A helical minibinder against a pigeon pea ribonuclease H family protein

A surface that mixes greasy, polar and charged groups poses a double problem: a binder must cover the hydrocarbon while finding partners for the polar atoms it takes away from water. Such a site, formed by helices and loops, lay on the Ribonuclease H protein At1g65750 family member from Cajanus cajan, and a 63-residue minibinder was varied against it. All structures and outcomes were computed rather than measured, with each mutation's effect inferred from a predicted complex.

Target sequence: MCNWNNAFAGEQVHSHEVQEVTWCKPTPPMVKVNVDGSYKSGDLCVGFGGVIRDHEGTWKTGFSGRHQTTSVLLAELLGLKHGLLLAWDAGFREVQCETDSLEAFRLVSMTHVPKFHNFGVVIQQIRELLRRDWRVALSHILRQGNACADILAKMGGSLDRPFVVFGSPPHSLCEALRDDARGRSFLRL

Starting binder: MTLAELVDDVEAAYILSFQDPEGRREARREMAELVRRDPELRPFLEAFDAGRFPEYLEAWRAQ

A model of the two together, with the target as the first chain:
């Protein structure tokens, strides 16, 4: 059974309890966009990435990218921006978008954009995407339910180009895609 | 701006502290500026300095 918070509710899981976490298929006719950011200590770049899947858990498209920063939060925000933009450009108009970054989720969900920081621009771009004429919801999920996006974000950090859109699933992603499609549970530690 | 919006700005400043050591100093500077403009926010800065910001914010929102 899939349990998750909607876009306006925070996550809640007690840290001492072992819980099963499952990636949940979206409700038809929605697609689900999962996004992530990744930073490897010592690198000059972060990776970001995401995947779009339909209500049967079937791959529709995905992306990976890199950006010259050491900010994991900016990587998470770039994942959100590019995930929403890819869904829009691919013609999807009923979308569930999920991030495992509570911080990115909070910054995007606030009543207004903080003006004092470089991230204000990317946050505003995400908010503008969310306000387009489509049915879109943003939610925070636990990282154990975000394995496919994590793989794509890590691939992004190793790309020989700044951004790629995948026409078919990369080979390294196939096992994680099958796990999610069949409802495999993971333990939150 | 409403008080809730001002508290969101303080939370946004707090979130910057997770970026890197320079991010923590920048977060404090922004939070201090917010407090200077709106002194009612000072307890948030005090909670930040004491390492209790998340607990204080949660309590503030529960009332």
């Amino acid at each position: 059974m899939c349990n998750w918070n909607n876009a306006f509710a925070g996550e809640q899981v007690h840290s001492h309890e072992v819980q099963e976490v499952t990636w949940c298929k979206p409700t038809p006719p929605m697609v689900k966009v999962n996004v992530d950011g990744s930073y490897k200590s010592g690198d000059l770049c972060v990776g970001f990435g995401g995947v779009i899947r339909d209500h049967e858990g079937t791959w529709k498209t995905g992306f990976s990218g890199r950006h010259q920063t050491t900010s994991v939060l900016l990587a998470e925000l770039l994942g959100l921006k590019h995930g929403l933009l890819l869904a829009w450009d691919a013609g999807f108009r009923e979308v569930q978008c999920e991030t495992d970054s509570l911080e990115a989720f909070r910054l995007v969900s606030m009543t207004h954009v903080p003006k004092f920081h470089n991230f204000g621009v990317v946050i505003q771009q995400i908010r503008e995407l969310l306000r387009r004429d489509w049915r879109v919801a943003l939610s925070h999920i636990l990282r154990q339910g975000n394995a496919c996006a994590d793989i794509l974000a890590k691939m992004g950090g190793s790309l020989d180009r700044p951004f790629v859109v995948f026409g078919s699933p990369p080979h390294s992603l196939c096992e994680a895609l099958r796990d999610d499609a069949r409802g495999r549970s993971f333990l939150r530690l | 701006m409403t008080l809730a919006e001002l508290v969101d700005d303080v939370e946004a400043a707090y979130i910057l502290s997770f970026q890197d050591p320079e991010g923590r100093r920048e977060a404090r500077r922004e939070m201090a500026e917010l407090v200077r403009r709106d002194p009612e926010l000072r307890p948030f800065l005090e909670a930040f300095d004491a390492g209790r910001f998340p607990e204080y914010l949660e309590a503030w929102r529960a009332q």

The binder's first helix lay across the target's nonpolar Leu107, Met110, Pro114, Phe116 and Phe119, among the charged Glu103 and Arg106 and the polar Ser71, His112 and His117. Its second helix also reached Phe116. Each trial was made from, and compared with, the best design so far, called the baseline.

Trial 1. E30Y replaced a glutamate on the binder's second helix that rested against target Phe116. The mutation was predicted to stabilize the complex and entered the baseline. Tyr30 kept that contact, while binder Leu16 gained target Leu107, Pro114 and Phe119, and binder Ala12 lost Pro114. An aromatic ring probably suited the phenylalanine better than a carboxylate did.

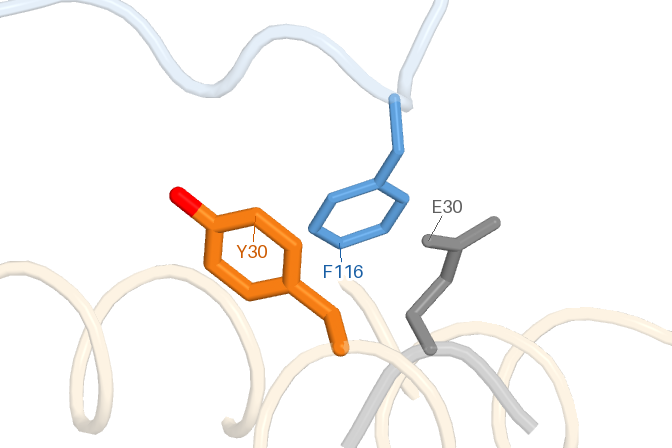
E30Y beside target Phe116, with the old side chain gray, the new one orange and target residues blue, as in all the close-ups. In every panel, a dashed line is a polar contact in that particular model; the text follows the consensus of the predictions, so the two can differ.

Trial 2. E11S and A12S changed neighbors on the first helix. Glu11 had formed a salt bridge with target Arg106 and leaned on Met110, which Ala12 also touched. Computed binding fell steeply, and no reliable pose emerged. Losing the ion pair, placing a hydroxyl against methionine, or weakening the helix could each have been responsible.

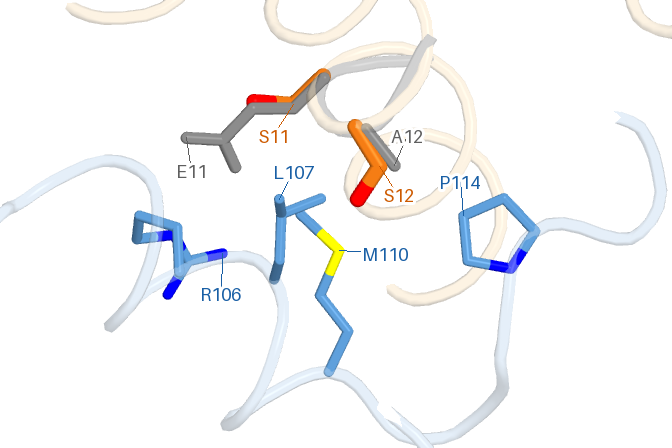
E11S and A12S laid onto the earlier pose, with target Arg106, Leu107, Met110 and Pro114.

Trial 3. E5Q altered a residue that grazed target Thr111, and Q19S shortened one that hydrogen-bonded to target Ser71 and lay against Leu73, His117 and Phe119. The modelled interface deteriorated. Gln5 only brushed Thr111 and His112. Ser19 hydrogen-bonded to His117 and kept Phe119, but lost Ser71 and Leu73. Its shorter reach was a plausible cause, though neither mutation was tested alone.

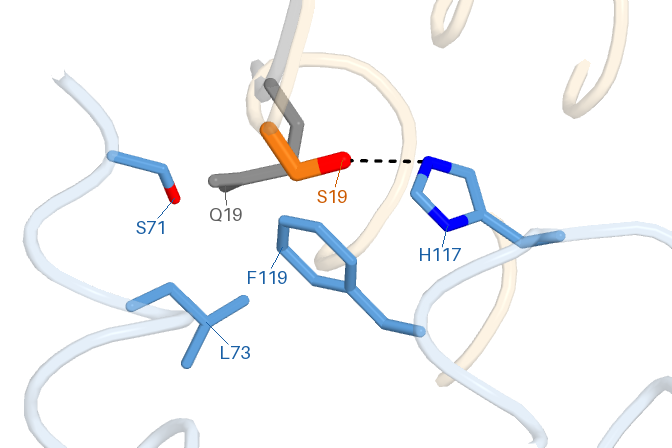
Q19S with target Ser71, Leu73, His117 and Phe119.

Trial 4. D20V changed a loop aspartate just beyond the first helix, in faint contact with target His117. The variant was predicted to bind more weakly, and its placement was uncertain. So marginal a contact hardly explained this; aspartate may have supported the turn out of the helix better than valine could.

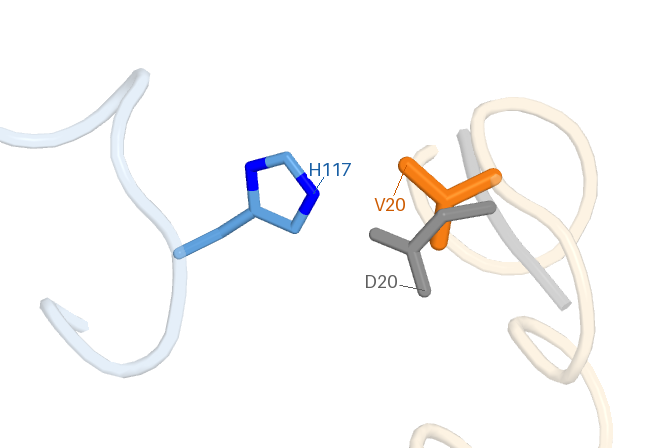
D20V near target His117.

Trial 5. D9H exchanged a first-helix aspartate that hydrogen-bonded to target His112 and packed against it. The prediction was a strongly destabilized complex, without a dependable binding mode. A compact carboxylate is a good acceptor for a histidine NH, and the bulkier, usually neutral imidazole probably could not reproduce that pairing.

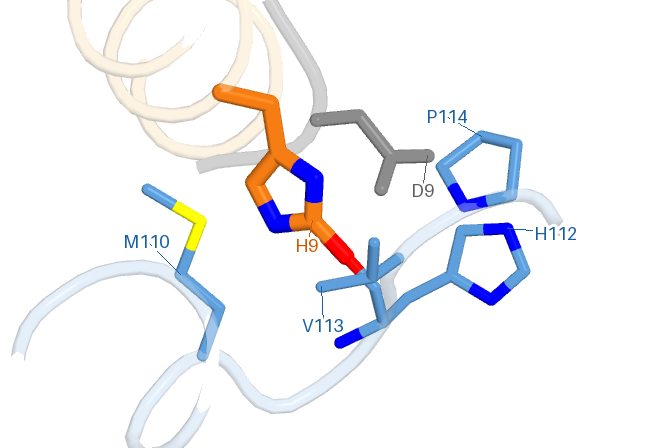
D9H with target Met110, His112, Val113 and Pro114.

Trial 6. I15N put an amide in place of the first-helix isoleucine lying against target Glu103 and Leu107. Computed binding dropped sharply, and the model could not settle the binder on the site. Asparagine offers little nonpolar surface and is costly to strip of water, which likely made it a poor cover for Leu107.

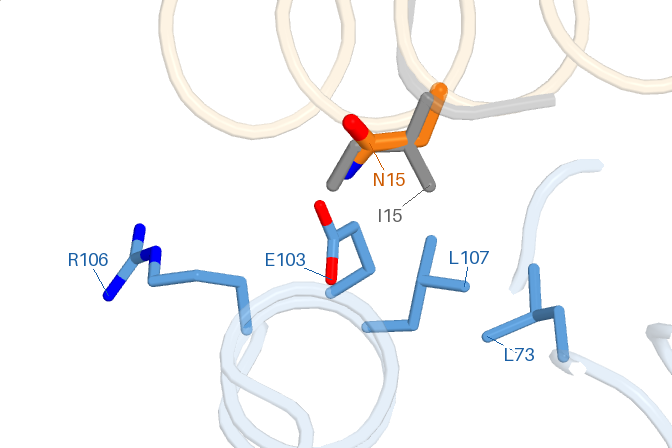
I15N laid onto the earlier pose, with target Leu73, Glu103, Arg106 and Leu107.

Trial 7. D8L substituted leucine for a first-helix aspartate that paired with target Arg106 and touched Met110. Predicted affinity went down, and no trustworthy pose was found. Leucine might have suited the methionine, but it could form neither salt bridges nor side-chain hydrogen bonds, which suggested that this position needed a polar tip.

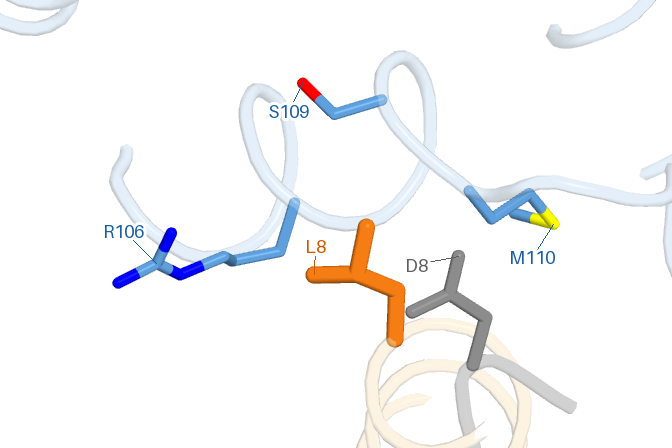
D8L with target Arg106, Ser109 and Met110.

Trial 8. D8E lengthened the same aspartate, and I15F enlarged the isoleucine that met target Glu103 and Leu107. Together they were predicted to destabilize the complex. Glu8 traded Arg106 for hydrogen bonds to target Thr111, while Phe15 kept the isoleucine's partners and added Arg106. Binder Ala12 regained Pro114, but Leu16 lost Leu107, Pro114 and His117. The ring may have displaced the helix, although this trial alone could not apportion the effect.

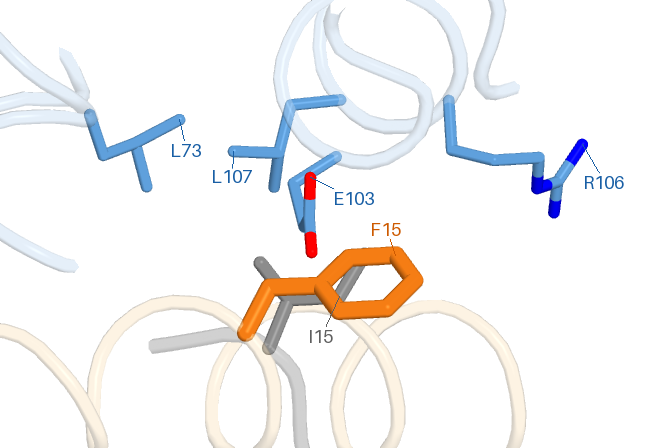
I15F with target Leu73, Glu103, Arg106 and Leu107.

Trial 9. A12V added bulk to the binder alanine facing target Met110. The modelled interface deteriorated severely, leaving the binder's position unresolved. The helix probably approached too closely here to admit a branched side chain, and valine also favors helices less than alanine does.

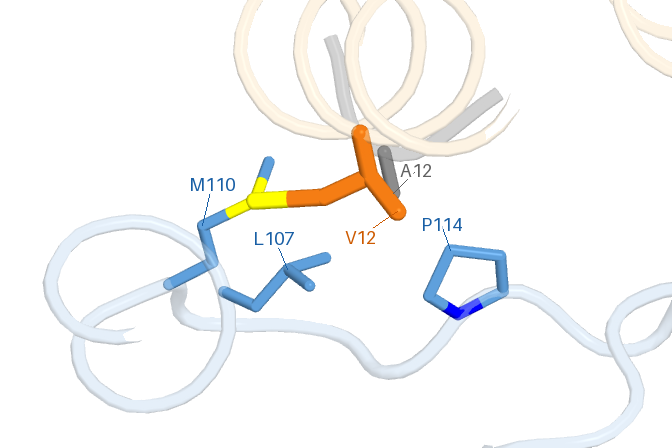
A12V with target Leu107, Met110 and Pro114.

Trial 10. D8E, on its own, extended the aspartate that had engaged target Arg106 and Met110. This variant was predicted to bind much more tightly and became the baseline. Glu8 kept Met110 and hydrogen-bonded to both the backbone and the side chain of target Thr111. The extra methylene apparently brought those groups within reach, outweighing the loss of its own salt bridge and of binder Glu11's packing on Arg106. By comparison, I15F emerged as the liability in trial 8.

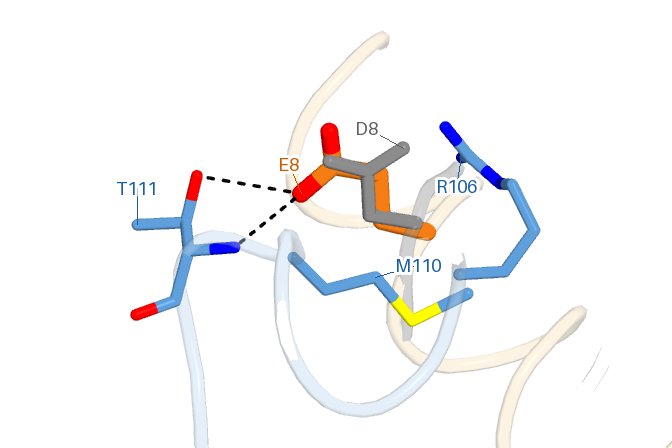
D8E with target Arg106, Met110 and Thr111.

Trial 11. E8S shortened the glutamate bonded to target Thr111, and Q19E charged the glutamine bonded to target Ser71. Computed binding went down by a wide margin. Ser8 lost Thr111 and only skimmed Met110, whereas Glu19 retained all the glutamine's partners. The contacts pointed toward position 8, but could not exclude a cost from the new charge.

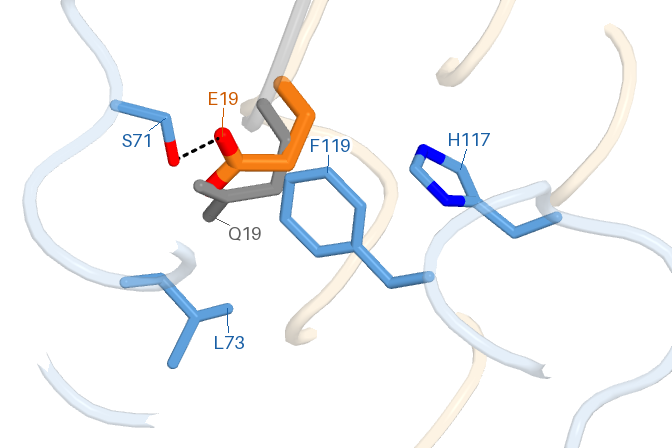
Q19E with target Ser71, Leu73, His117 and Phe119.

Trial 12. Q19E alone changed the glutamine that met target Ser71, Leu73, His117 and Phe119. A large destabilization was predicted. Glu19 held Ser71 and Phe119 but lost the other two. Elsewhere, binder Glu5, Asp9 and Leu16 lost some packing, while Glu8, Glu11 and Ala12 gained some. An uncompensated charge near nonpolar residues may have been costly in this baseline. Trial 11 therefore could not be blamed on E8S alone.

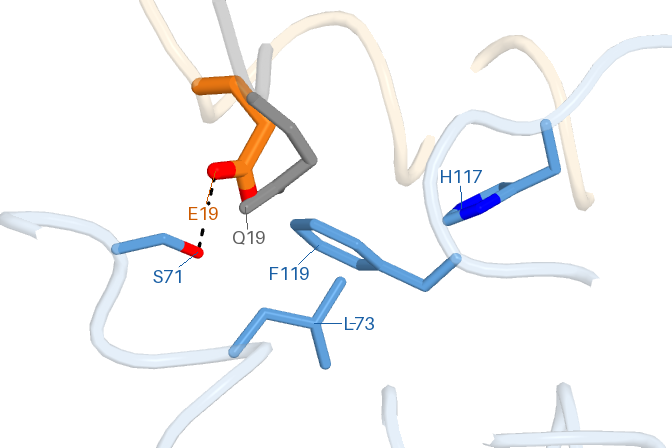
Q19E as a single mutation, with target Ser71, Leu73, His117 and Phe119.

Trial 13. P54M replaced a proline in the binder's fourth helix that had no persistent contact with the target. Computed binding was essentially unchanged, and the baseline was retained. Met54 also stayed clear of the target, consistent with a position outside the interface.

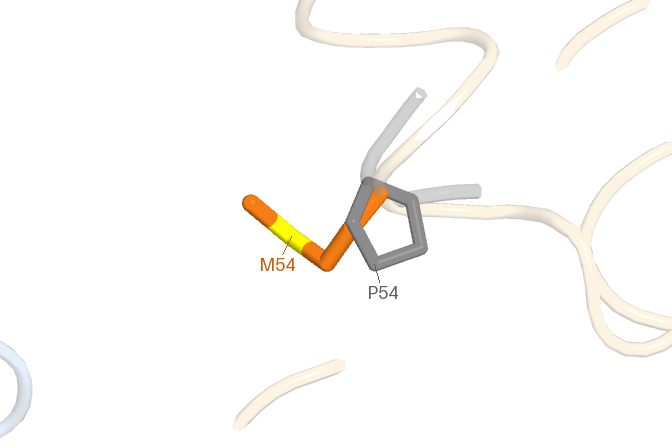
P54M, with no target residue close enough to be drawn.

Trial 14. Y30V reduced the binder tyrosine lying against target Phe116. Weaker binding was predicted. Val30 still touched Phe116, but binder Met1 and Asp9 lost packing on target His112, and Glu5 on Thr111, while Glu8, Glu11 and Ala12 gained some. Since tyrosine had outperformed both glutamate and valine, a broad ring seemed to matter more than nonpolar character alone.

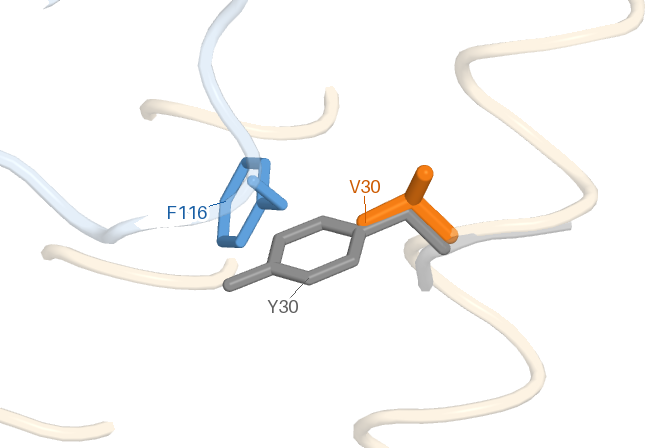
Y30V beside target Phe116, with the old binder laid onto the new pose.

Trial 15. F18R on the first helix and E58D on the fourth changed residues that had no lasting contact with the target. The modelled interface improved, and both mutations were carried forward. Arg18 formed a salt bridge with target Glu103, while Asp58 remained out of contact. The new ion pair was the likelier cause, though no variant isolated it.

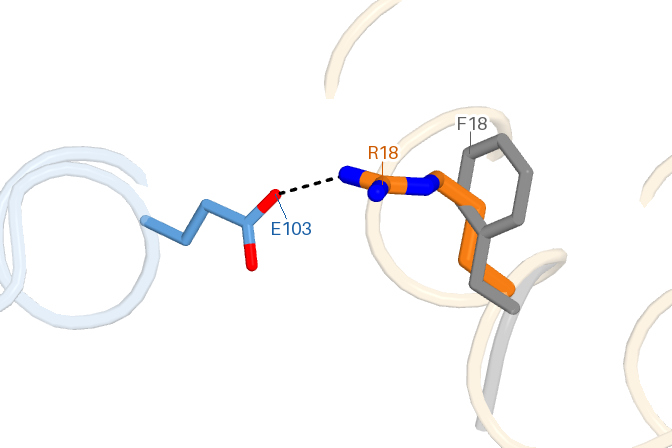
F18R with target Glu103.

Trial 16. Q19E was applied to the new baseline, in which the glutamine hydrogen-bonded to target Ser71 and touched Leu73 and Phe119. Predicted affinity stayed about level, and the mutation was not kept. Glu19 preserved all those contacts. Neighboring binder Arg18 may have offset its charge, which would account for the contrast with trial 12.

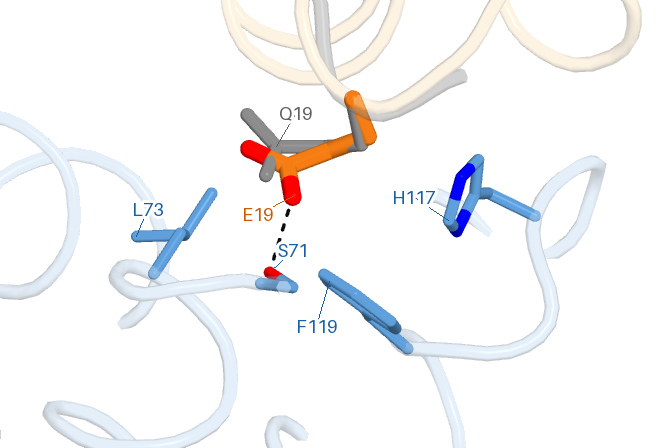
Q19E in the Arg18 background, with target Ser71, Leu73, His117 and Phe119.

Trial 17. E8W placed an indole where glutamate had touched target Met110 and hydrogen-bonded to Thr111. Computed binding declined heavily. Trp8 lost both partners and rested on target Ser109, and binder Glu11 left Met110. New contacts from binder Asp9 to Thr111, Glu11 to Arg106 and Gln19 to His117 did not compensate. As with leucine, bulk apparently could not stand in for a hydrogen-bond acceptor.

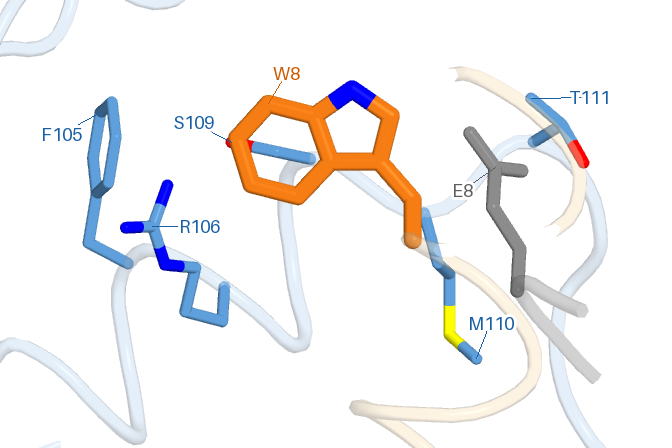
E8W with target Phe105, Arg106, Ser109, Met110 and Thr111.

Trial 18. E5S shortened a glutamate resting on target Thr111, and I15R replaced the isoleucine against target Glu103 and Leu107. The variant was predicted to bind far more weakly and had no credible pose. Although arginine might have paired with Glu103, it also brought a long, charged chain near Leu107 and Arg106. That fitted the poor showing of other substitutions at position 15, but E5S may have contributed.

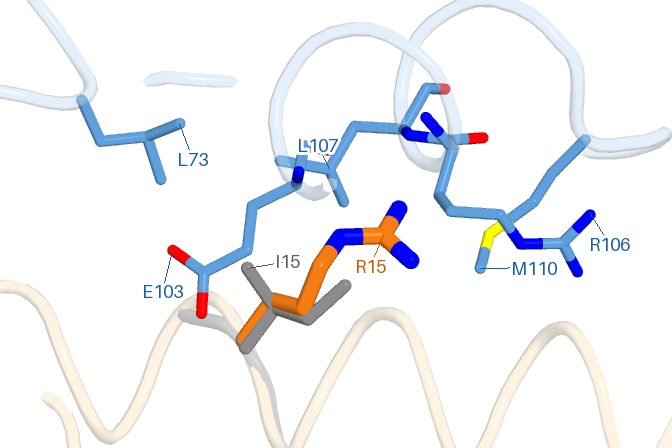
I15R laid onto the earlier pose, with target Leu73, Glu103, Arg106, Leu107 and Met110.

The best design came from trial 15 and carried D8E, F18R, E30Y and E58D. Its interface was modelled with confidence, and it was predicted to bind far more tightly than the starting design.

Final binder: MTLAELVEDVEAAYILSRQDPEGRREARRYMAELVRRDPELRPFLEAFDAGRFPEYLDAWRAQ

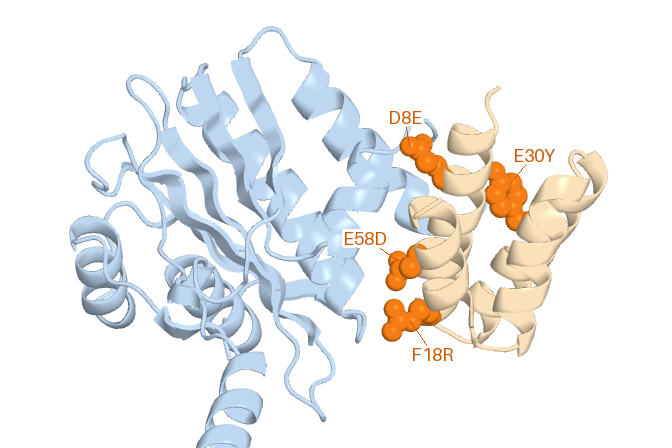
The final complex, with the target pale blue, the binder pale orange and the side chains that differ from the start as orange spheres.

The predictions favored a helix with closely fitted nonpolar side chains at its center: a small Ala12 against target Met110 and a medium-sized aliphatic Ile15 against Leu107. Binder Leu16, never varied, spanned target Leu107, Pro114, Phe116, His117 and Phe119. From the second helix, an aromatic residue at position 30 was preferred for covering Phe116.

Around this core, the predictions favored polar groups of the right reach: binder Glu8 for target Thr111, Asp9 for His112 and Gln19 for Ser71. Salt bridges from binder Glu11 to target Arg106 and from Arg18 to Glu103 also appeared helpful, though neither was tested alone. The changes to avoid were branching at binder position 12, polar or aromatic groups at 15, nonpolar ones at 8, histidine at 9, valine in place of Asp20 or Tyr30, and a negative charge at 19 without a compensating neighbor.